Swaps in an antibody Fv against a Streptomyces microflavus transcriptional regulator

The target is a transcriptional regulator from Streptomyces microflavus, possibly a single domain of it.

Target sequence: MTLQVATHRGPAEGVEAAHPRSARRVPATLAALAGPRHGTVSLPLHLAWSRLREFDLDQPRLQMSCYRLVLGEGMHDDLVEYLNRDLLVTMWPTLRTLISRDSRDVWEGAFDELALSARTAA

Starting Fv, numbered sequentially along each chain: VH: EVQLLESGGGLEQPGGSLRLSCVVSGFTFSSYDMNWVRQAPGKGLEWVAIIHYDGSGKYHADSVKGRFTISRDDSKNTLFLQMNNLRAEDTAVYYCTTDATYTKDGGFDFWGQGTLVTVSS VL: DIVMTQSPLSLPVSPGEPASISCRSTQSLGPPPNLFLDWYLQKPGQSPQLLIYLDSNRFSGVPDRFSGSGSGTYFTLKISRVEAEDFGVYYCVQYMHPPMTFGQGTKLEIK

Structure prediction before any mutation:
């Protein structure tokens, strides 16, 4: 099952931001994303359903896979717990090609830093 | 020594029920996710179901959803598969397996010997 | 469901020769390189045993004559020199999305 990032646009979106979609919520700021930068991350079962649940963030392929799972399956609390702002910005040019178009548009629309990261690397 | 010992297979009529058991030893059962995987005679492997280590999540293949239920009893180190409304296509050897884990220091992947379920009128 | 298609279904080979088995998925199995693909061997009369995990990593105790690789939707298991103990049926399996799905198997058999 492929899950998409929620289409919420942050606190300033008014009434549409209150619509519950059973999808994840973007954080209020990227600074709230203070997850680990190094070492092994163990993802909970709702994020990693079978076999691979431990991700060594010091290995680029595992780091990318972890972030793809968290962005794809995570709710607000998961995003805050597992994602790191600096890592997310650095990986974004690749990550944006691995997640849904809707999710990509929501995140880039909410955060200028990610939109810039996508343009600069392109 | 890790052991996974399946039992409860046998001959049953279509529409009948069976309960498979898998008794585990040699590792901390409550720390591992578990699967059932089946293999029809002369055919390939087909995943049937997974149950997470804490019992919180269960997934079943569409071919058995609503008919089979995976469960576990950690106090008895036993994995179960309740099989209701059996069909001829359920005829297979059923394997109890750990859900494989991978780490830098090694991994964990164990399969039982299997138990045969035959469904025929 | 992600469908896994193996080729060939039967591969006759003499001991000492190389062998190559492929597996194709209907969806990408992860970021480049692919990570959510394992290989199993089922020897005659035995339960399956894990050979390769995460596309290209040899499981504990697996000889270095076995190697795995893949790109997107296409995966290959290679045996550099087939030995008598290598005969049996090889399966690929994906676990990126439920349900977990296996390929139909490749029987490696004596020529």
């Amino acid at each position: 099952m492929t899950l998409q990032v929620a289409t919420h646009r942050g606190p300033a979106e008014g009434v549409e931001a209150a619509h519950p979609r059973s999808a994840r919520r973007v954080p209020a700021t990227l600074a709230a994303l203070a997850g680990p930068r190094h070492g092994t991350v163990s993802l909970p079962l709702h994020l990693a359903w079978s076999r691979l649940r431990e991700f060594d963030l010091d290995q680029p392929r595992l780091q990318m896979s972890c972030y793809r799972l968290v962005l794809g399956e995570g709710m607000h609390d998961d995003l805050v717990e597992y994602l790191n702002r600096d890592l997310l910005v650095t990986m974004w040019p690749t990550l944006r090609t691995l997640i849904s178009r809707d999710s990509r548009d929501v995140w880039e629309g909410a955060f200028d830093e990610l939109a810039l990261s996508a343009r600069t690397a392109a | 020594e890790v052991q996974l010992l399946e039992s409860g297979g046998g001959l049953e009529q279509p529409g009948g029920s069976l309960r498979l058991s898998c008794v585990v030893s040699g590792f901390t059962f409550s720390s591992y996710d578990m699967n059932w995987v089946r293999q029809a005679p002369g055919k390939g492997l087909e995943w049937v179901a997974i149950i997470h280590y804490d019992g919180s999540g269960k997934y079943h293949a569409d071919s058995v959803k609503g008919r089979f239920t995976i469960s576990r009893d950690d106090s008895k180190n036993t994995l179960f598969l309740q099989m209701n409304n059996l069909r001829a296509e359920d005829t297979a050897v059923y394997y109890c397996t750990t859900d494989a884990t991978y780490t830098k220091d090694g991994g964990f992947d164990f399969w039982g010997q299997g138990t045969l379920v035959t469904v025929s009128s | 469901d992600i469908v896994m298609t193996q080729s060939p279904l039967s591969l006759p080979v003499s001991p000492g020769e190389p062998a190559s088995i492929s597996c194709r998925s209907t969806q990408s199995l992860g970021p480049p390189p692919n990570l959510f693909l394992d290989w199993y061997l089922q020897k005659p009369g035995q339960s399956p045993q894990l050979l390769i995990y995460l596309d290209s990593n040899r499981f504990s105790g697996v000889p270095d004559r076995f190697s795995g690789s893949g790109s997107g939707t296409y995966f290959t298991l290679k045996i550099s020199r087939v030995e008598a103990e290598d005969f049996g049926v090889y399966y690929c399996v994906q676990y990126m999305h439920p349900p977990m799905t296996f390929g139909q198997g490749t029987k490696l058999e004596i020529k």

All structures here are models, and every effect on binding is a computed estimate that no experiment has checked.

The first candidate combines heavy-chain A100L + light-chain H97Y, and computed binding goes down. In the starting design, which serves as the template, Ala100 of CDR-H3 rests against target Arg51, while His97 of CDR-L3 only grazes target Trp49. Both replacements are bulkier, so crowding is possible, but the candidate has no reliable placement on the target to show it.

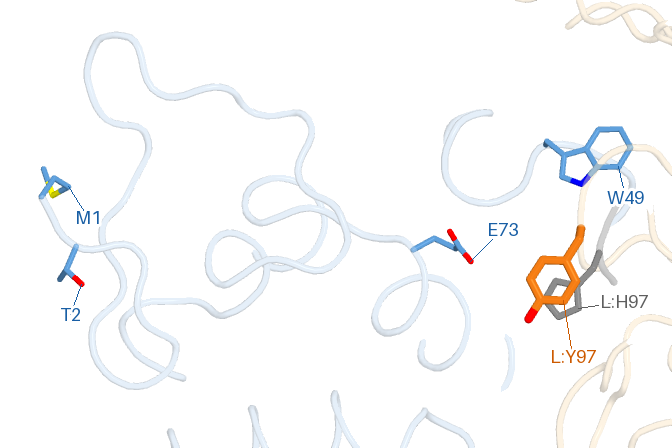
Light-chain H97Y near target Trp49 and Glu73, with the old side chain gray, the new one orange and target residues blue. In every panel, a dashed line is a polar contact in that particular model; only those that persist from model to model count as bonds in the text.

With heavy-chain D99G alone, computed binding drops. Asp99 in CDR-H3 hydrogen-bonds to target Ser50 and the backbone of Arg51, and forms salt bridges with target Arg51 and Arg53. Glycine has no side chain to do this work, and the binding mode becomes uncertain. This basic target loop appears to need an acidic partner.

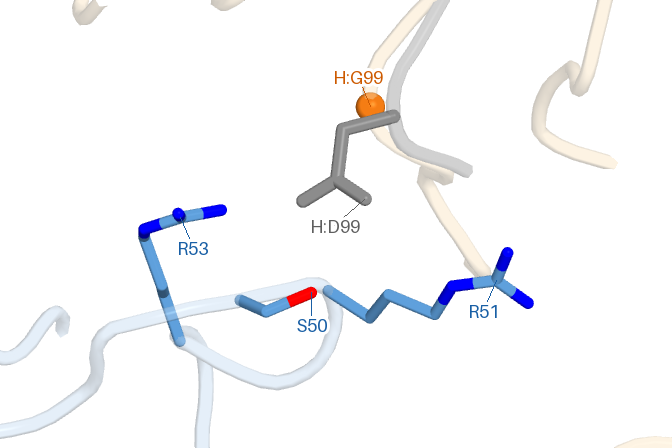
Heavy-chain D99G laid onto the template's pose, with target Ser50, Arg51 and Arg53.

Heavy-chain D99E + A100Y also lowers computed binding. Glutamate keeps the charge of Asp99 but reaches farther, while tyrosine puts a large ring where alanine meets target Arg51. Either could disturb the closely fitted polar network, and the model offers no dependable arrangement to tell them apart.

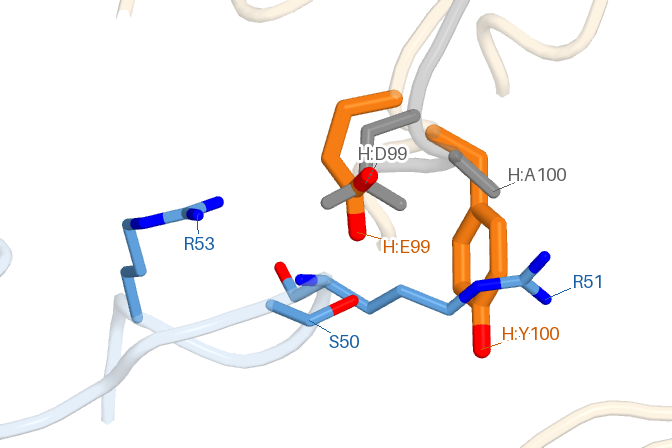
Heavy-chain D99E + A100Y on the template's pose, beside target Ser50, Arg51 and Arg53.

For heavy-chain D105K + light-chain H97Y, computed binding goes up. Position 105 in CDR-H3 has no lasting target contact with either charge. Tyr97 trades histidine's faint touch on target Trp49 for packing against target Glu73, a plausible gain, although the charge reversal could contribute indirectly. Since H97Y is tolerated here, suspicion for the first result shifts toward A100L. This candidate becomes the template.

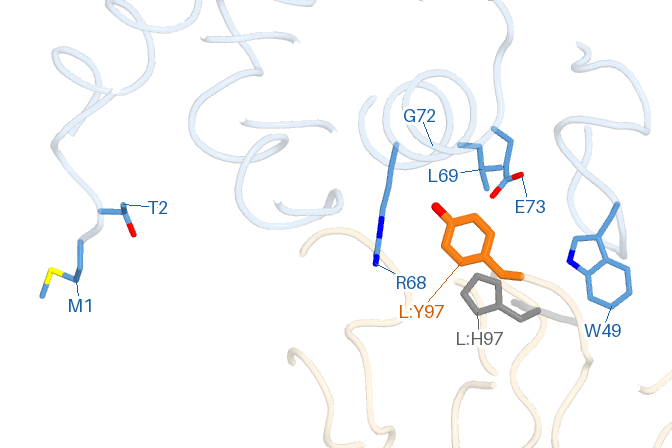
Light-chain H97Y among target Trp49, Arg68, Leu69, Gly72 and Glu73.

Heavy-chain D33I + light-chain P98R sends computed binding sharply down. Asp33 in CDR-H1, salt-bridged to target Arg53 at the start, only brushes it and Leu45 in this template. Pro98 in CDR-L3 lies against target Trp49. The pair removes an acid near an arginine and replaces a compact ring with a long, charged side chain; either might explain why no clear complex emerges.

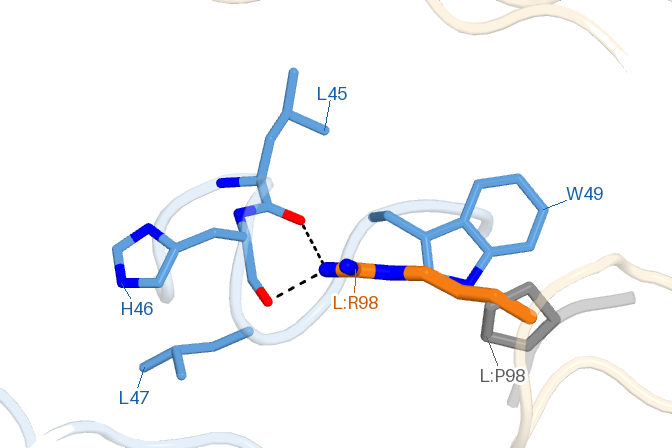
Light-chain P98R with target Leu45, His46, Leu47 and Trp49.

Computed binding falls with heavy-chain D54E + Y59L, both in CDR-H2. Glu54 just reaches target Arg53, where aspartate had no stable contact, and Leu59 still touches target Trp49. Elsewhere, heavy-chain His52 gains packing on target Arg53, and light-chain Pro31 loses target Met64. Leucine may be a poorer partner for tryptophan than an aromatic ring, but the swaps are not tested separately.

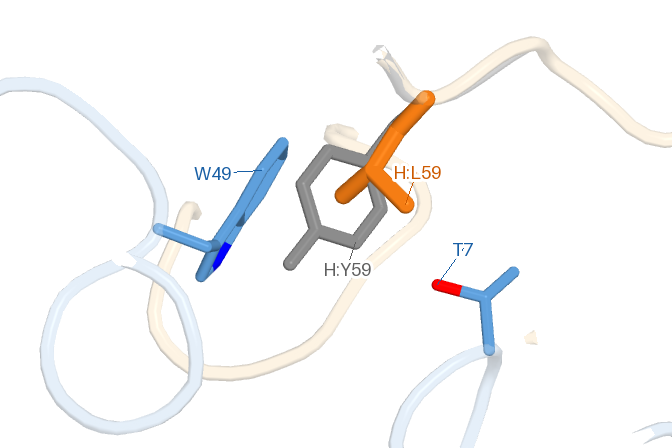
Heavy-chain Y59L near target Thr7 and Trp49, with the old binder laid onto the new pose.

Light-chain P31S + S56D brings a large drop in computed binding. Pro31 in CDR-L1 sits against the target's helical residues Met64, Ser65 and Leu98, and Ser56 in CDR-L2 skims target Arg61. Serine gives up proline's nonpolar surface and rigidity, which may outweigh any attraction between Asp56 and the arginine. The new contacts cannot be modeled reliably.

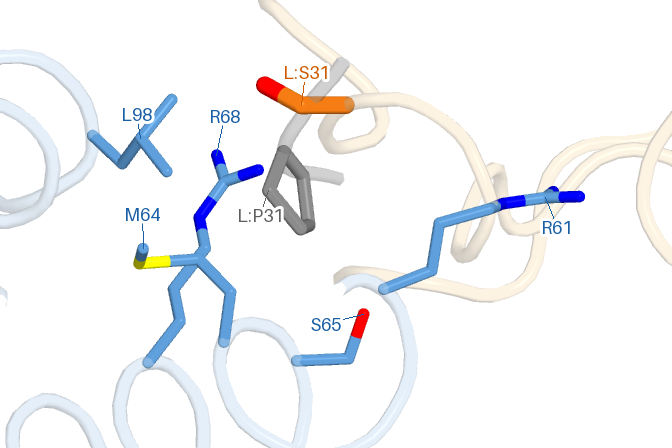
Light-chain P31S on the template's pose, facing target Arg61, Met64, Ser65, Arg68 and Leu98.

Under heavy-chain T103V + light-chain P98T, computed binding goes down steeply. Thr103 in CDR-H3 contacts target Glu54, and valine keeps its shape without the hydroxyl. Threonine at 98 removes the proline ring from target Trp49, and the candidate's position on the target is unresolved. Both Pro98 replacements fare badly, suggesting the ring matters, though each comes with another swap.

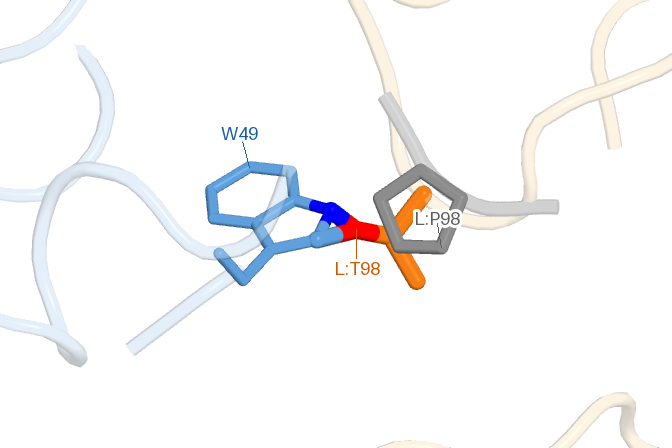
Light-chain P98T next to target Trp49.

Light-chain Y97G reduces computed binding. Glycine removes the ring that lies against target Glu73 and probably loosens CDR-L3, and no trustworthy placement is found. This single swap favors tyrosine over glycine here, without establishing how much tyrosine adds over the original histidine.

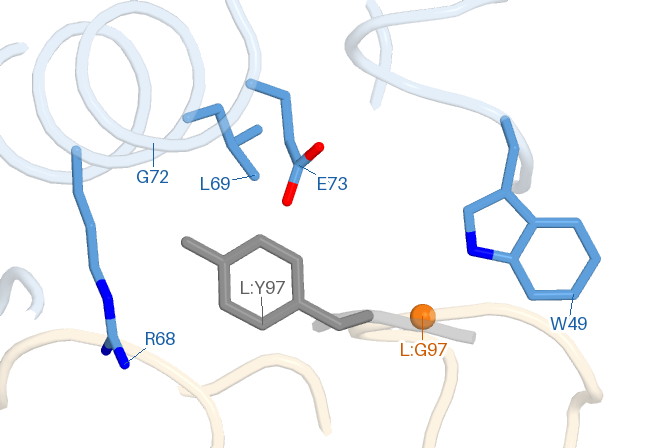
Light-chain Y97G with target Trp49, Arg68, Leu69, Gly72 and Glu73.

After light-chain G30P, computed binding is far lower. Gly30 in CDR-L1 makes only glancing contact with target Arg68, too little to explain the result or the uncertain binding mode. Glycine permits backbone angles that proline forbids, so a fourth consecutive proline may distort the loop facing the target helices.

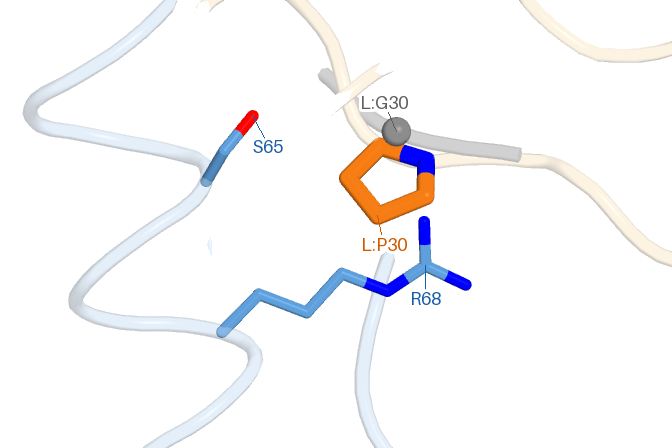
Light-chain G30P on the template's pose, near target Ser65 and Arg68.

Heavy-chain Y59F + light-chain P99R takes computed binding down by a wide margin. Tyr59 leans on target Trp49, which Pro99 in CDR-L3 touches lightly. Phenylalanine keeps the ring and loses only the hydroxyl, so arginine's charge and flexibility look like the greater disturbance. That remains an inference, with no settled complex to inspect.

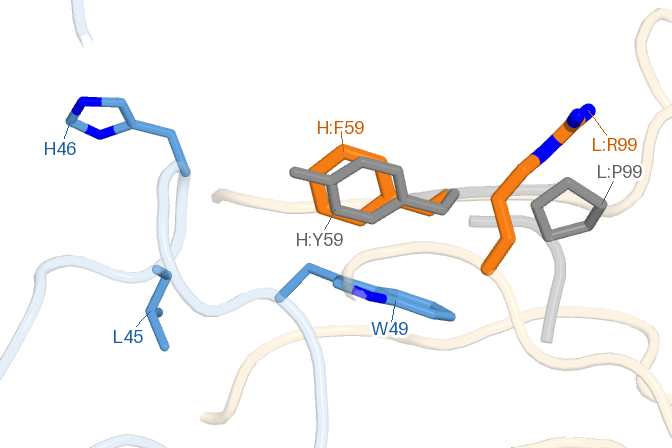
Heavy-chain Y59F + light-chain P99R on the template's pose, around target Leu45, His46 and Trp49.

With heavy-chain A100L + light-chain L35I, computed binding again drops sharply. Ala100 adjoins target Arg51, and Leu35 in CDR-L1 lightly touches target Leu52, Arg61, Leu62 and Ser65. Isoleucine branches nearer the backbone and may fit differently, though the model cannot place this candidate with assurance. Every enlargement of Ala100 accompanies a decline, consistent with limited room, but none is tested alone.

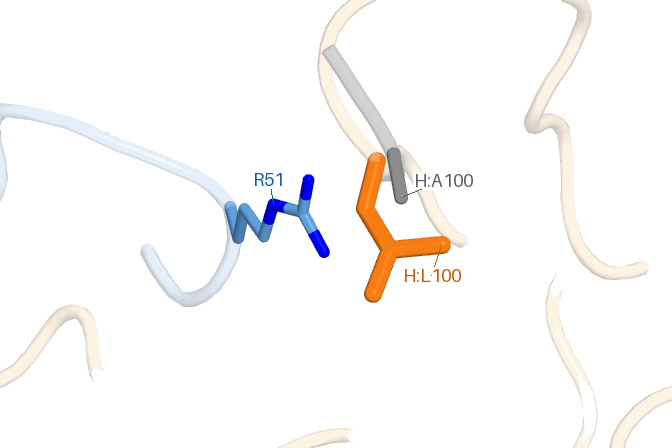
Heavy-chain A100L on the template's pose, beside target Arg51.

Light-chain P33L + Y95F raises computed binding substantially. Phe95 in CDR-L3 keeps tyrosine's backbone hydrogen bond to target Trp49 and its packing on target Ser50 and Arg51, so the hydroxyl seems dispensable. In CDR-L1, Pro33 lay against target Arg61, whereas Leu33 only grazes target Arg68. Around them, light-chain Asp55 gains a salt bridge with target Arg61, light-chain Pro32 gains a backbone hydrogen bond to target Arg68, and heavy-chain Tyr102 settles against target Leu52. Light-chain Pro31 loses target Met64. The benefit may come from this reseating, which cannot be assigned to either swap. Both enter the template.

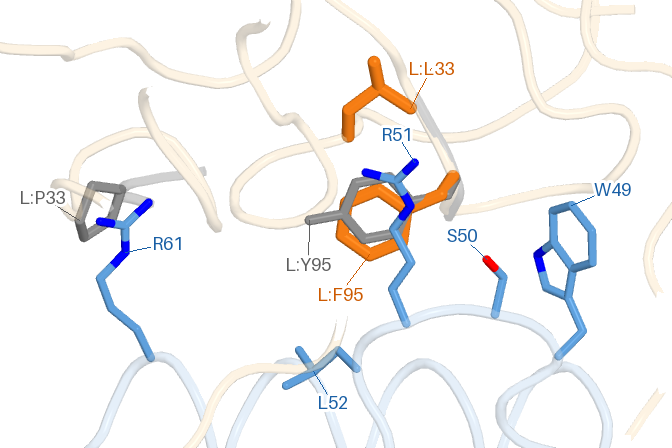
Light-chain P33L + Y95F with target Trp49, Ser50, Arg51, Leu52 and Arg61.

Computed binding goes down heavily for heavy-chain Y53W + light-chain N34F. Trp53 in CDR-H2 just touches target Leu45, where tyrosine had no persistent contact. Phe34 in CDR-L1 presses on target Arg61, replacing asparagine's light contacts with target Arg61, Arg68 and Leu98. Light-chain Pro32 loses its hydrogen bond to target Arg68, so the added bulk may displace CDR-L1.

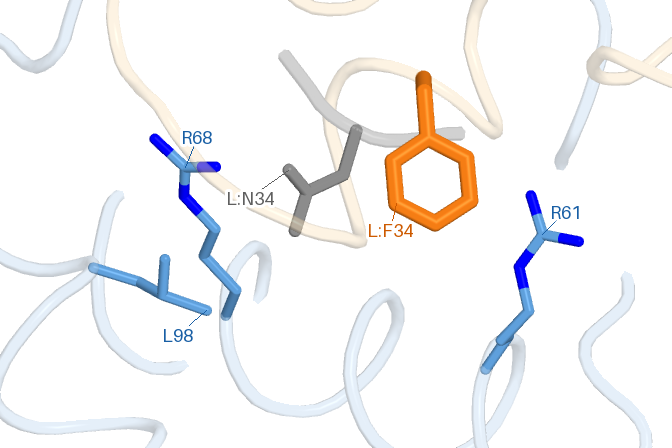
Light-chain N34F near target Arg61, Arg68 and Leu98.

On its own, light-chain L29D moves computed binding up. Neither leucine nor aspartate at this CDR-L1 position holds a target contact, so the contacts do not explain the gain. An effect on loop shape, or a distant attraction to the target's arginines, is conceivable. The template takes on Asp29.

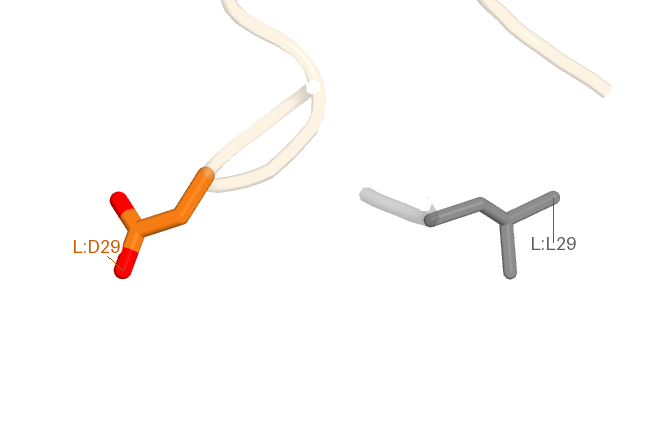
Light-chain L29D, with the old binder laid onto the new pose and no target residue close enough to draw.

Heavy-chain H52R + light-chain P32E leaves computed binding lower. Arg52 in CDR-H2 keeps histidine's packing on target Leu45 and its hydrogen bond to the backbone of target Trp49, but brings a positive charge close to target Arg53. Glu32 preserves proline's contacts with target Arg68 and Leu98. Heavy-chain Tyr53 and Tyr59 lose their packing on target Leu45 and Trp49, respectively. Repulsion that unsettles CDR-H2 is a reasonable reading, though P32E may share responsibility.

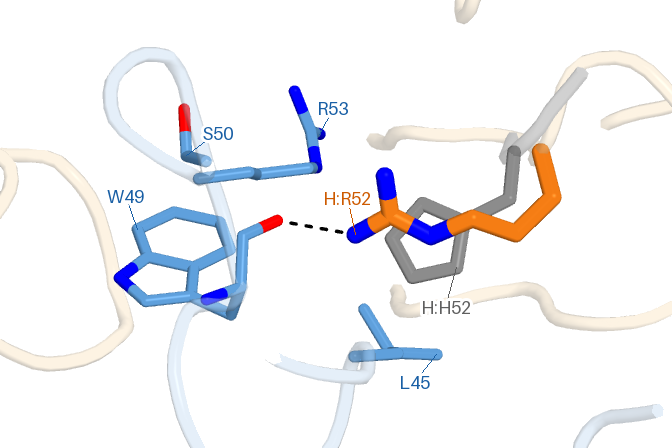
Heavy-chain H52R with target Leu45, Trp49, Ser50 and Arg53, the old binder laid onto the new pose.

The best design is the template carrying heavy-chain D105K and light-chain L29D + P33L + Y95F + H97Y. Its computed binding is far above that of the start, and its interface is modeled with confidence.

Final sequence: VH: EVQLLESGGGLEQPGGSLRLSCVVSGFTFSSYDMNWVRQAPGKGLEWVAIIHYDGSGKYHADSVKGRFTISRDDSKNTLFLQMNNLRAEDTAVYYCTTDATYTKKGGFDFWGQGTLVTVSS VL: DIVMTQSPLSLPVSPGEPASISCRSTQSDGPPLNLFLDWYLQKPGQSPQLLIYLDSNRFSGVPDRFSGSGSGTYFTLKISRVEAEDFGVYYCVQFMYPPMTFGQGTKLEIK

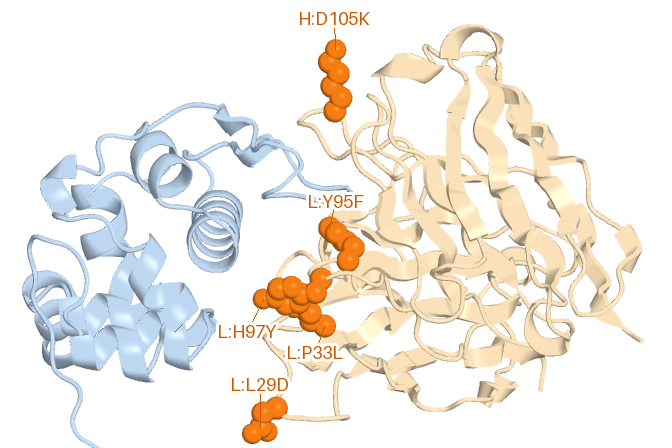
The whole final complex, with the target pale blue, the binder pale orange and side chains that differ from the start as orange spheres.

The predictions favor a binder that encloses the target loop from Trp49 to Arg53. Target Trp49 takes aromatic and nonpolar neighbors: heavy-chain Trp47, Ile50 and Tyr59, and light-chain Pro98 and Met100. Target Arg51 takes the short acids heavy-chain Asp99 and light-chain Asp38, along with the rings of heavy-chain Tyr102 and light-chain Tyr40 and Phe95. Heavy-chain Asp33 pairs with target Arg53, and heavy-chain His52 and Tyr53 cover target Leu45.

On the helices, the models favor nonpolar packing by light-chain Leu35 and Phe36, an acid at light-chain 55 for target Arg61, and a CDR-L1 shape that lets the backbone at 32 bond to target Arg68. They also prefer aspartate to leucine at light-chain 29, and tyrosine to glycine at light-chain 97. The clearest swaps to avoid are glycine at heavy-chain 99 and proline at light-chain 30. Paired swaps suggest, less firmly, avoiding bulk at heavy-chain 100 or light-chain 34, positive charge near target Arg53, and loss of the light-chain prolines at 31, 98 and 99.